Scientist: The target is the CRISPR-associated protein Csx16 from Pseudomonadota.

Target sequence: MTIWFVSRHAGAIAWAKARGLPIDRWVTHLDVALIQTGDTVIGTLPVHLAGQVCDCGAGFYFLSLDVPEHWRGQELTTEQMQQVSCSLRRYQITPMHDAPGWPSS

Starting binder: SRKEELRKLAEDVKRIVEEIITVKLPYENDLIKMLFASIDDLKYGGLKSEAREELKELKKEFYKNPNKNLKEIKERMKKILIKLYKEVIEKINQ

The predicted pose of the binder on its target:
């Protein structure tokens, strides 16, 4: 059982380390072929990758950062990121096979 | 090849539109953040695109107030992505 943290954002990584999360693997790119049943994936993922993680029988936790409005639009320091309200929300994402009609022209 | 890159871009854009239509989460702003992550990963291969610039502006608008107008943001995202798809298909056919 491996706990993965997936992020390109240095502030998100600093946040996870400051919280002492028990991360086994830190990656900027998720290779879903390496994910095994019972693994945990934490971070911000495209929807289709989150679905693939869930299809493998792994848990997906979306990292949601609530940046104060007066800090938005700027690069935040590690100290600012430590003060940002954050949540980890577990999602189960399963693709549906019968999508609504796709517009042509 | 360039045509293969454009075909992959078209398929990726189509997938994101389908996700907008079909995926439901209890926290809609989380879904929109995940959808923008998908859009950020698109590979344009040098394609000049008005829709690409519109998506960048929409993302800026969303993140200024990420709890407001969520249904409108999703609908605009979908419309811009359909426009992008049409731009890519047109380029493939040149």
């Amino acid at each position: 059982m491996t706990i993965w943290f997936v992020s390109r954002h240095a502030g998100a990584i600093a946040w996870a380390k400051a919280r002492g999360l028990p991360i086994d693997r830190w990656v900027t790119h998720l290779d879903v072929a390496l994910i095994q049943t019972g693994d945990t994936v934490i971070g911000t993922l495209p929807v289709h990758l989150a679905g693939q993680v869930c299809d493998c029988g792994a848990g997906f936790y979306f990292l949601s950062l609530d940046v104060p409005e007066h800090w938005r639009g700027q690069e935040l320091t590690t100290e600012q990121m430590q003060q940002v309200s954050c949540s980890l929300r577990r999602y189960q994402i399963t693709p549906m096979h019968d999508a609504p009609g796709w517009p042509s022209s | 090849s360039r045509k293969e890159e454009l075909r992959k871009l078209a398929e990726d854009v189509k997938r994101i539109v389908e996700e907008i239509i079909t995926v439901k989460l209890p926290y809609e702003n989380d879904l929109i953040k995940m959808l923008f992550a998908s859009i950020d990963d698109l590979k344009y291969g040098g394609l000049k695109s008005e829709a690409r610039e519109e998506l960048k502006e929409l993302k800026k608008e969303f993140y200024k107030n990420p709890n407001k107008n969520l249904k409108e943001i999703k609908e605009r995202m979908k419309k811009i992505l359909i426009k992008l798809y049409k731009e890519v298909i047109e380029k493939i056919n040149q």

All structures and binding changes here come from computation, not measurement.

True or false: the K64→H mutant would outperform the starting binder.

Colleague: False, the two are predicted to tie. K64, in the binder's third helix, only grazes the target's E69 and R72, and histidine makes no lasting contact, so there is probably little to lose. The starting binder remains the current lead.

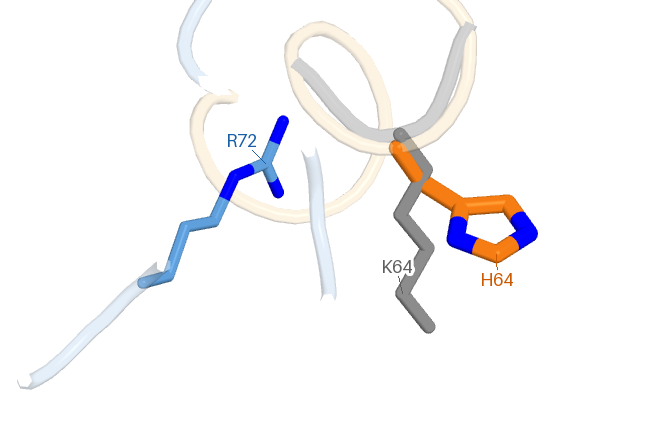
K64→H near the target's R72, with the old side chain gray, the new one orange and target residues blue. Each close-up shows one of several predicted models, with close polar atoms joined by dashes; only those that persist from model to model count as bonds in the text.

Scientist: Is E19→N affinity-enhancing, affinity-reducing or affinity-neutral?

Colleague: Neutral, by prediction, so it isn't kept. In the first helix, E19 rests against the target's V47 and hydrogen-bonds to the backbone of H48. The shorter asparagine keeps only the V47 contact, while the binder's S38 meets the target's P46. That hydrogen bond appears dispensable here.

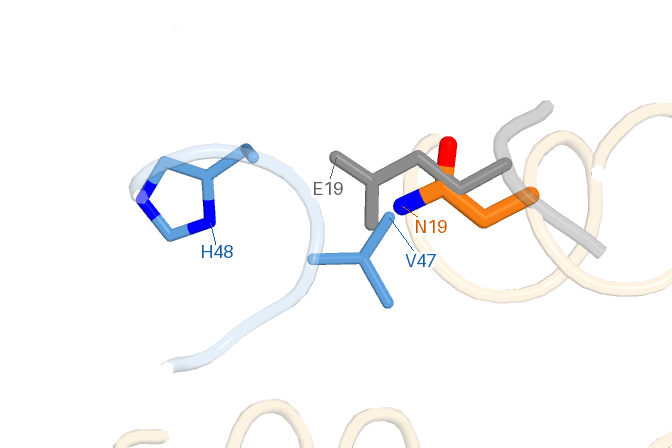
E19→N beside the target's V47 and H48.

Scientist: If we swap in L31→T, does the binder hold on any differently?

Colleague: Not really; the modelled hold is the same, and the lead stands. L31, in the second helix, just brushes the target's V47, and threonine has no steady partner. The binder's L35 also loses V47, while its D41 gains the target's P46. Position 31 seems peripheral.

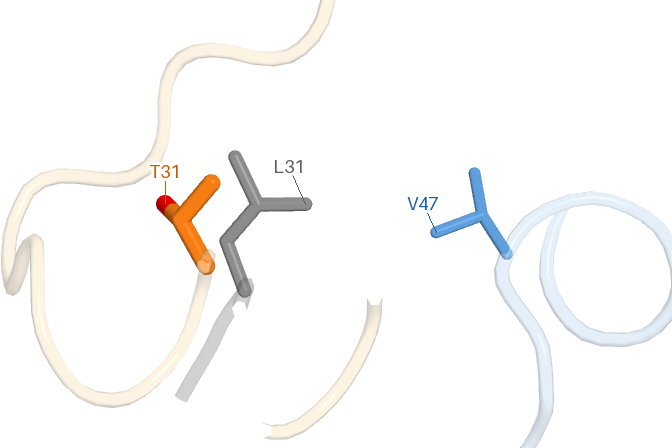
L31→T near the target's V47.

Scientist: In which direction does E19→R + D30→S push binding?

Colleague: Sharply downward in the prediction, with no reliable bound arrangement, so both are dropped. Arginine reverses the charge beside the target's V47 and H48. D30, in the second helix, lies against the target's F62 and Y91, hydrogen-bonds to Y91 and forms a salt bridge with R89. Serine cannot supply that negative charge, though either replacement could be responsible.

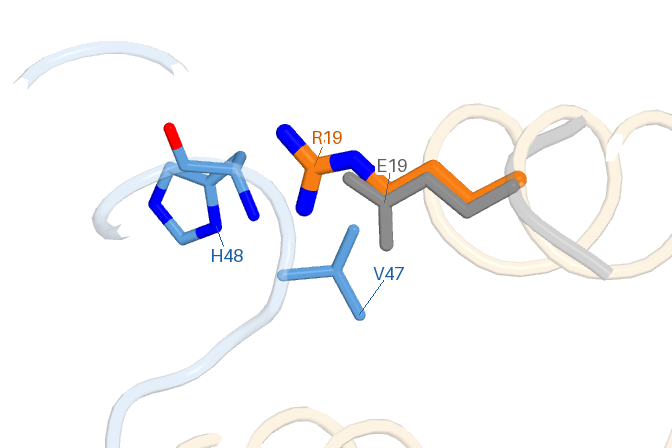
E19→R laid onto the lead's pose, beside the target's V47 and H48.

Scientist: Can K14→I + D30→F out-bind the current lead?

Colleague: No, it is predicted to fall far short, and its position on the target is uncertain. K14, in the first helix, lies along the target's W102. Isoleucine shortens that side chain, while phenylalanine puts an uncharged ring where aspartate paired with the target's R89. Their effects can't be separated.

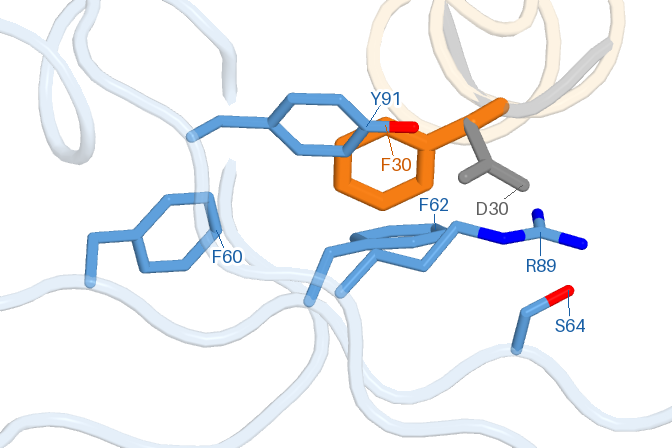
D30→F laid onto the lead's pose, among the target's F60, F62, S64, R89 and Y91.

Scientist: What does K33→F + S38→I do to affinity?

Colleague: It greatly lowers predicted affinity, leaving no convincing complex. Both sit in the second helix, where K33 touches the target's F62 and hydrogen-bonds to S64, and S38 hydrogen-bonds to the backbone of the target's V47. Neither new side chain can make such bonds, and either might crowd the interface.

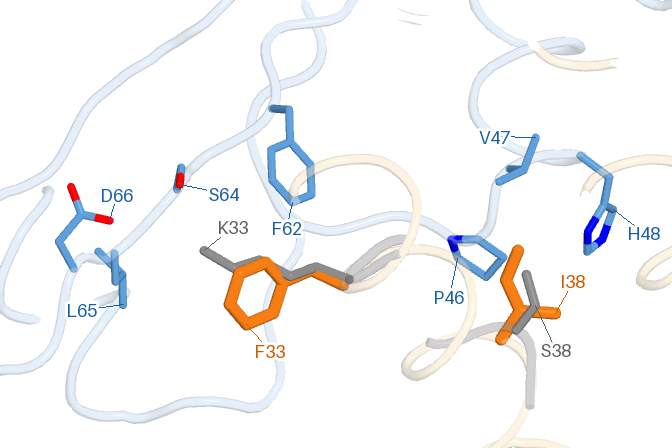
K33→F + S38→I laid onto the lead's pose, near the target's V47, F62 and S64.

Scientist: True or false: Y85→G would outperform the current lead.

Colleague: False, they tie in the model, so tyrosine stays. Y85, in the fourth helix, leans on the target's W102, and glycine gives that up. The contact may be expendable because the binder's K14 and V17 also meet that tryptophan.

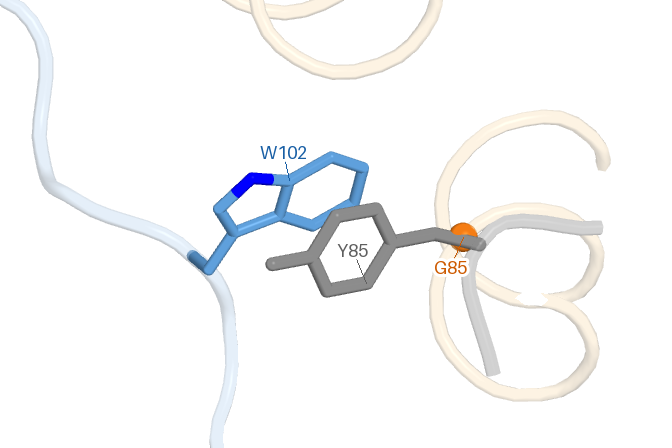
Y85→G beside the target's W102.

Scientist: How would you categorise E19→M?

Colleague: As affinity-reducing, going by the prediction. Methionine touches the target's V47 and H48 but loses the backbone hydrogen bond. The binder's E18 gains contact with the target's A99, and its M34 gains Y91 and a backbone bond to V47, yet the mutant trails. Asparagine lost the same bond and tied, so the contacts don't explain this; perhaps the site prefers a polar residue.

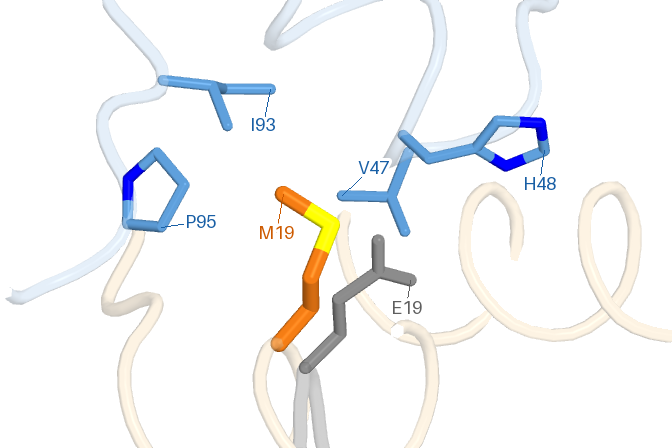
E19→M among the target's V47, H48, I93 and P95.

Scientist: Does swapping in E18→N change the binder's hold?

Colleague: Yes, it is predicted to hold on better, and it becomes the current lead. In the first helix, E18 only skims the target's A99. Asparagine lightly touches D98, A99 and W102, and the binder's I21 settles against A99. Removing a negative charge near the target's D98 may let the helix sit more comfortably along that loop.

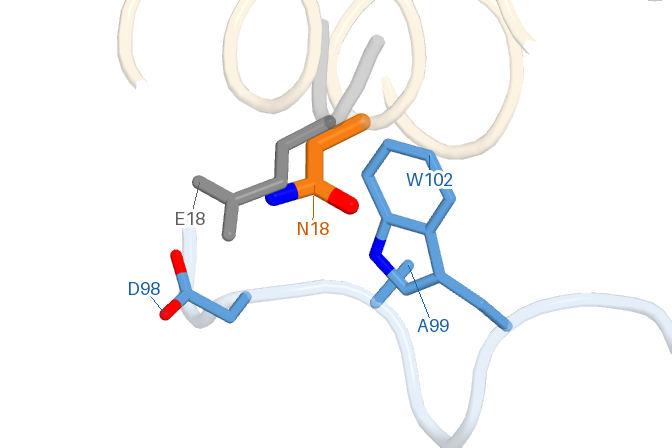
E18→N beside the target's D98, A99 and W102.

Scientist: Which way does L25→E + M34→A move binding?

Colleague: Far downward, as computed, with no dependable placement, so neither is kept. L25, in the loop after the first helix, rests on the target's Y91. M34 reaches from the second helix into a hydrophobic patch formed by the target's V47, F60, F62 and I93. Alanine would leave that patch underfilled, and glutamate brings charge to a nonpolar contact. Either could be costly.

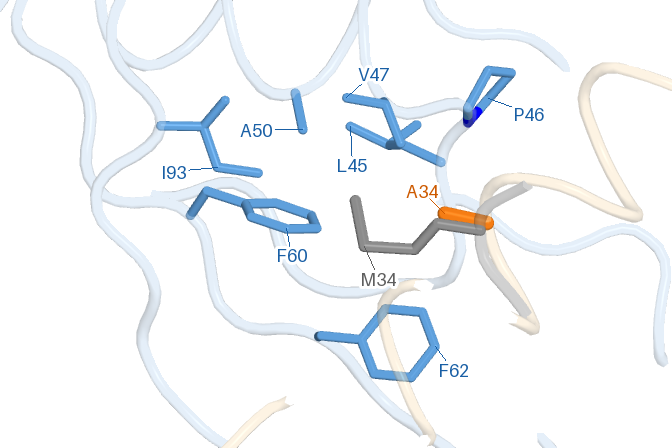
M34→A laid onto the lead's pose, facing the target's V47, F60, F62 and I93.

Scientist: Can K14→E + E19→I out-bind the current lead?

Colleague: No, the prediction puts it far behind. The binder's position 14 still touches the target's W102, and position 19 still touches V47. Its M34 and S38 even gain the target's Y91 and P46, respectively, but its R15 loses a hydrogen bond to H48. That loss, the charge reversal at 14 or a nonpolar residue at 19 could each contribute.

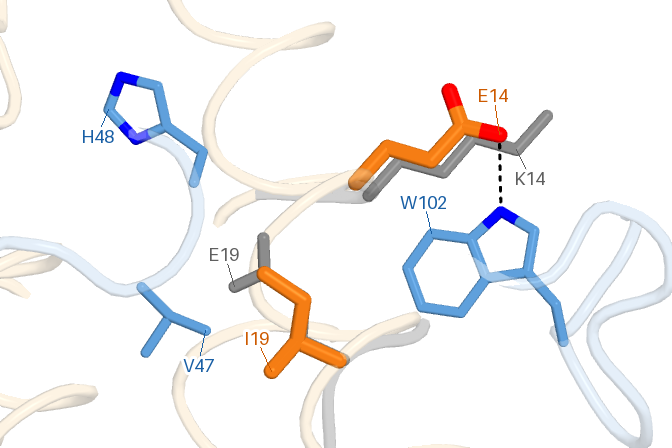
K14→E + E19→I with the target's V47, H48 and W102.

Scientist: What does D30→Q do to affinity?

Colleague: It lowers it steeply in the model, and the bound arrangement becomes unreliable. Glutamine can still hydrogen-bond, but it is longer and uncharged, so it cannot form the salt bridge with the target's R89. As a lone replacement, it suggests that polarity isn't enough here.

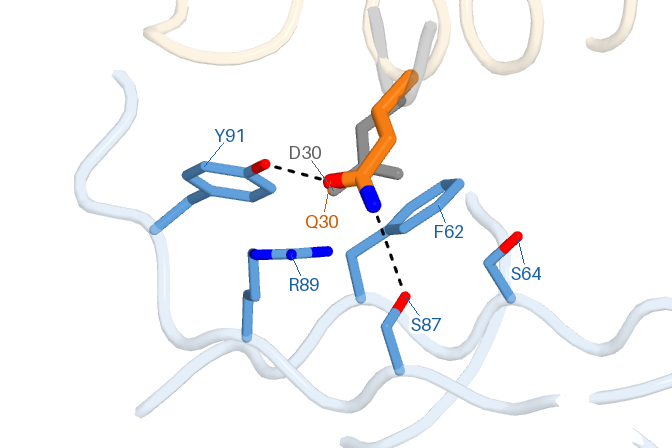
D30→Q among the target's F62, S64, S87, R89 and Y91.

Scientist: True or false: N18→T + P66→K would outperform the current lead.

Colleague: False, it is expected to underperform. Threonine loses asparagine's light contacts with the target's D98, A99 and W102, and the binder's I21 leaves A99. The binder's D41 gains a salt bridge with the target's R8, and its Y63 meets R72, without making up the difference. Loop position 66 has no steady target contact either way, which points toward position 18, although losing proline could alter the binder's shape.

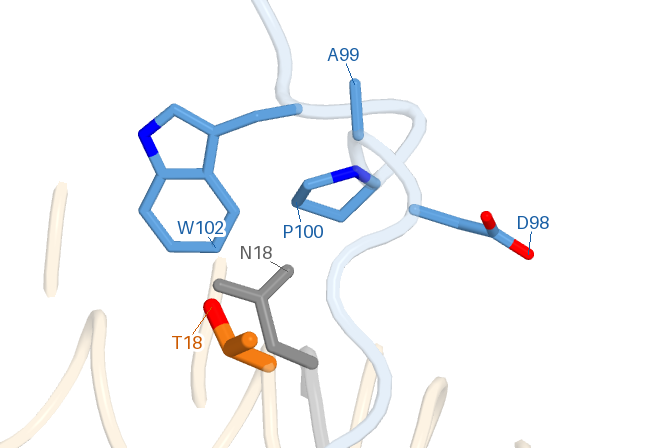
N18→T near the target's D98, A99, P100 and W102.

Scientist: Does L25→Y enhance affinity, reduce it or leave it alone?

Colleague: It strongly reduces predicted affinity, and no trustworthy complex emerges. Leucine fits against the target's Y91, where tyrosine brings a larger, rigid ring with a polar tip. With glutamate also appearing in a much weaker mutant, I infer a preference for a compact nonpolar side chain.

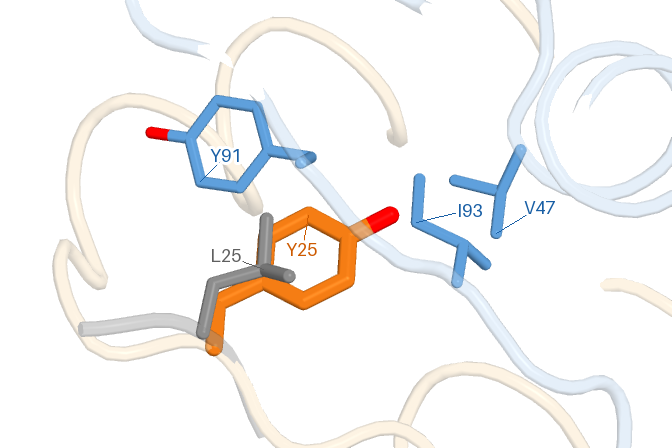
L25→Y laid onto the lead's pose, near the target's V47, Y91 and I93.

Scientist: With D30→Y swapped in, does the binder hold on differently?

Colleague: Yes, it is predicted to lose much of its hold, with no clear docking position. Tyrosine offers a ring to the target's F62 and Y91, but no charge to R89. Serine, phenylalanine and glutamine lack that charge too, so a need for a small acidic residue fits them all.

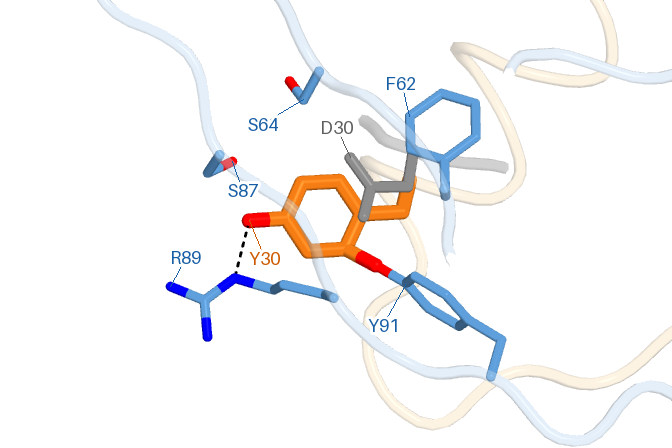
D30→Y laid onto the lead's pose, among the target's F62, S64, S87, R89 and Y91.

Scientist: In which direction does N18→F + A37→I push binding?

Colleague: Downward, by prediction, so the lead stands. Phenylalanine presses against the target's A99 and W102, while the binder's I21 loses A99. In the second helix, A37 touches only the target's P46, whereas isoleucine also reaches T44 and L45. The extra contact brings no net gain, and this pair alone can't tell us which replacement hurts.

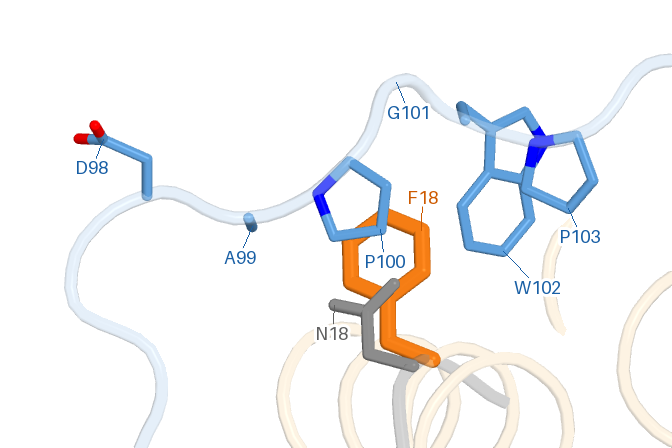
N18→F along the target's loop from D98 to P103.

Scientist: Can Y27→W out-bind the current lead?

Colleague: No, it falls short in the model. Both rings, in the loop before the second helix, lie against the target's R89, so the contacts offer no explanation. Tryptophan's bulk might fit less well near the binder's D30 salt bridge.

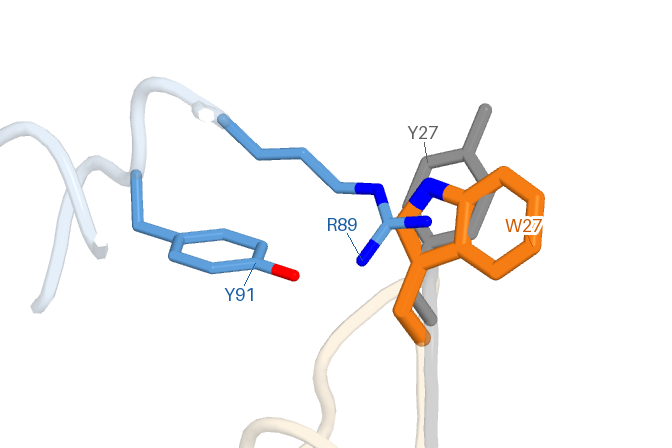
Y27→W beside the target's R89 and Y91.

Scientist: What does I21→E + A37→I do to affinity?

Colleague: It raises predicted affinity, and both replacements are kept. Isoleucine again extends position 37's contact from the target's P46 to T44 and L45. Glutamate at 21, in the first helix, only grazes the target's A99, where isoleucine sat closely. The binder's E19 regains its bond to the target's H48 backbone, while its I82 leaves P103. Better filling at 37 is plausible, and would implicate N18→F in the earlier pair, but neither replacement here appears alone.

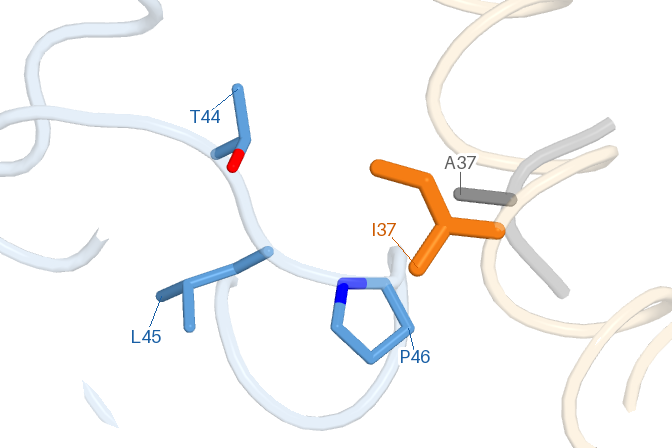
A37→I against the target's T44, L45 and P46.

Scientist: Which design comes out best overall?

Colleague: The one carrying E18→N + I21→E + A37→I, which is predicted to bind far better than the start, with a confidently modelled interface.

Final binder: SRKEELRKLAEDVKRIVNEIETVKLPYENDLIKMLFISIDDLKYGGLKSEAREELKELKKEFYKNPNKNLKEIKERMKKILIKLYKEVIEKINQ

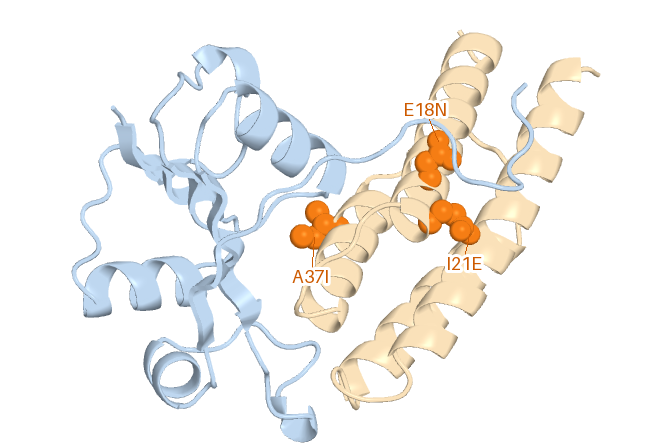
The final complex, with the target pale blue, the binder pale orange and side chains that differ from the start as orange spheres.

Scientist: So what does this target want from a binder?

Colleague: Most clearly, the predictions favor aspartate at binder position 30, paired with the target's R89 and hydrogen-bonded to Y91 and S64. Nearby, they favor a compact leucine at 25 against the target's Y91 and I93, and tyrosine over tryptophan at 27.

They also favor asparagine at 18, which in the final model touches the target's D98 and hydrogen-bonds to the H97 backbone, and a polar residue at 19.

Paired replacements give weaker support for methionine at 34 in the hydrophobic patch, isoleucine at 37 together with glutamate at 21, and retaining K14, K33 and S38. Binder positions 31, 64 and 85 tolerate the replacements tried.

The predictions argue against removing the charge at 30, putting an aromatic ring at 25, or trading polar side chains for nonpolar ones just to add contact.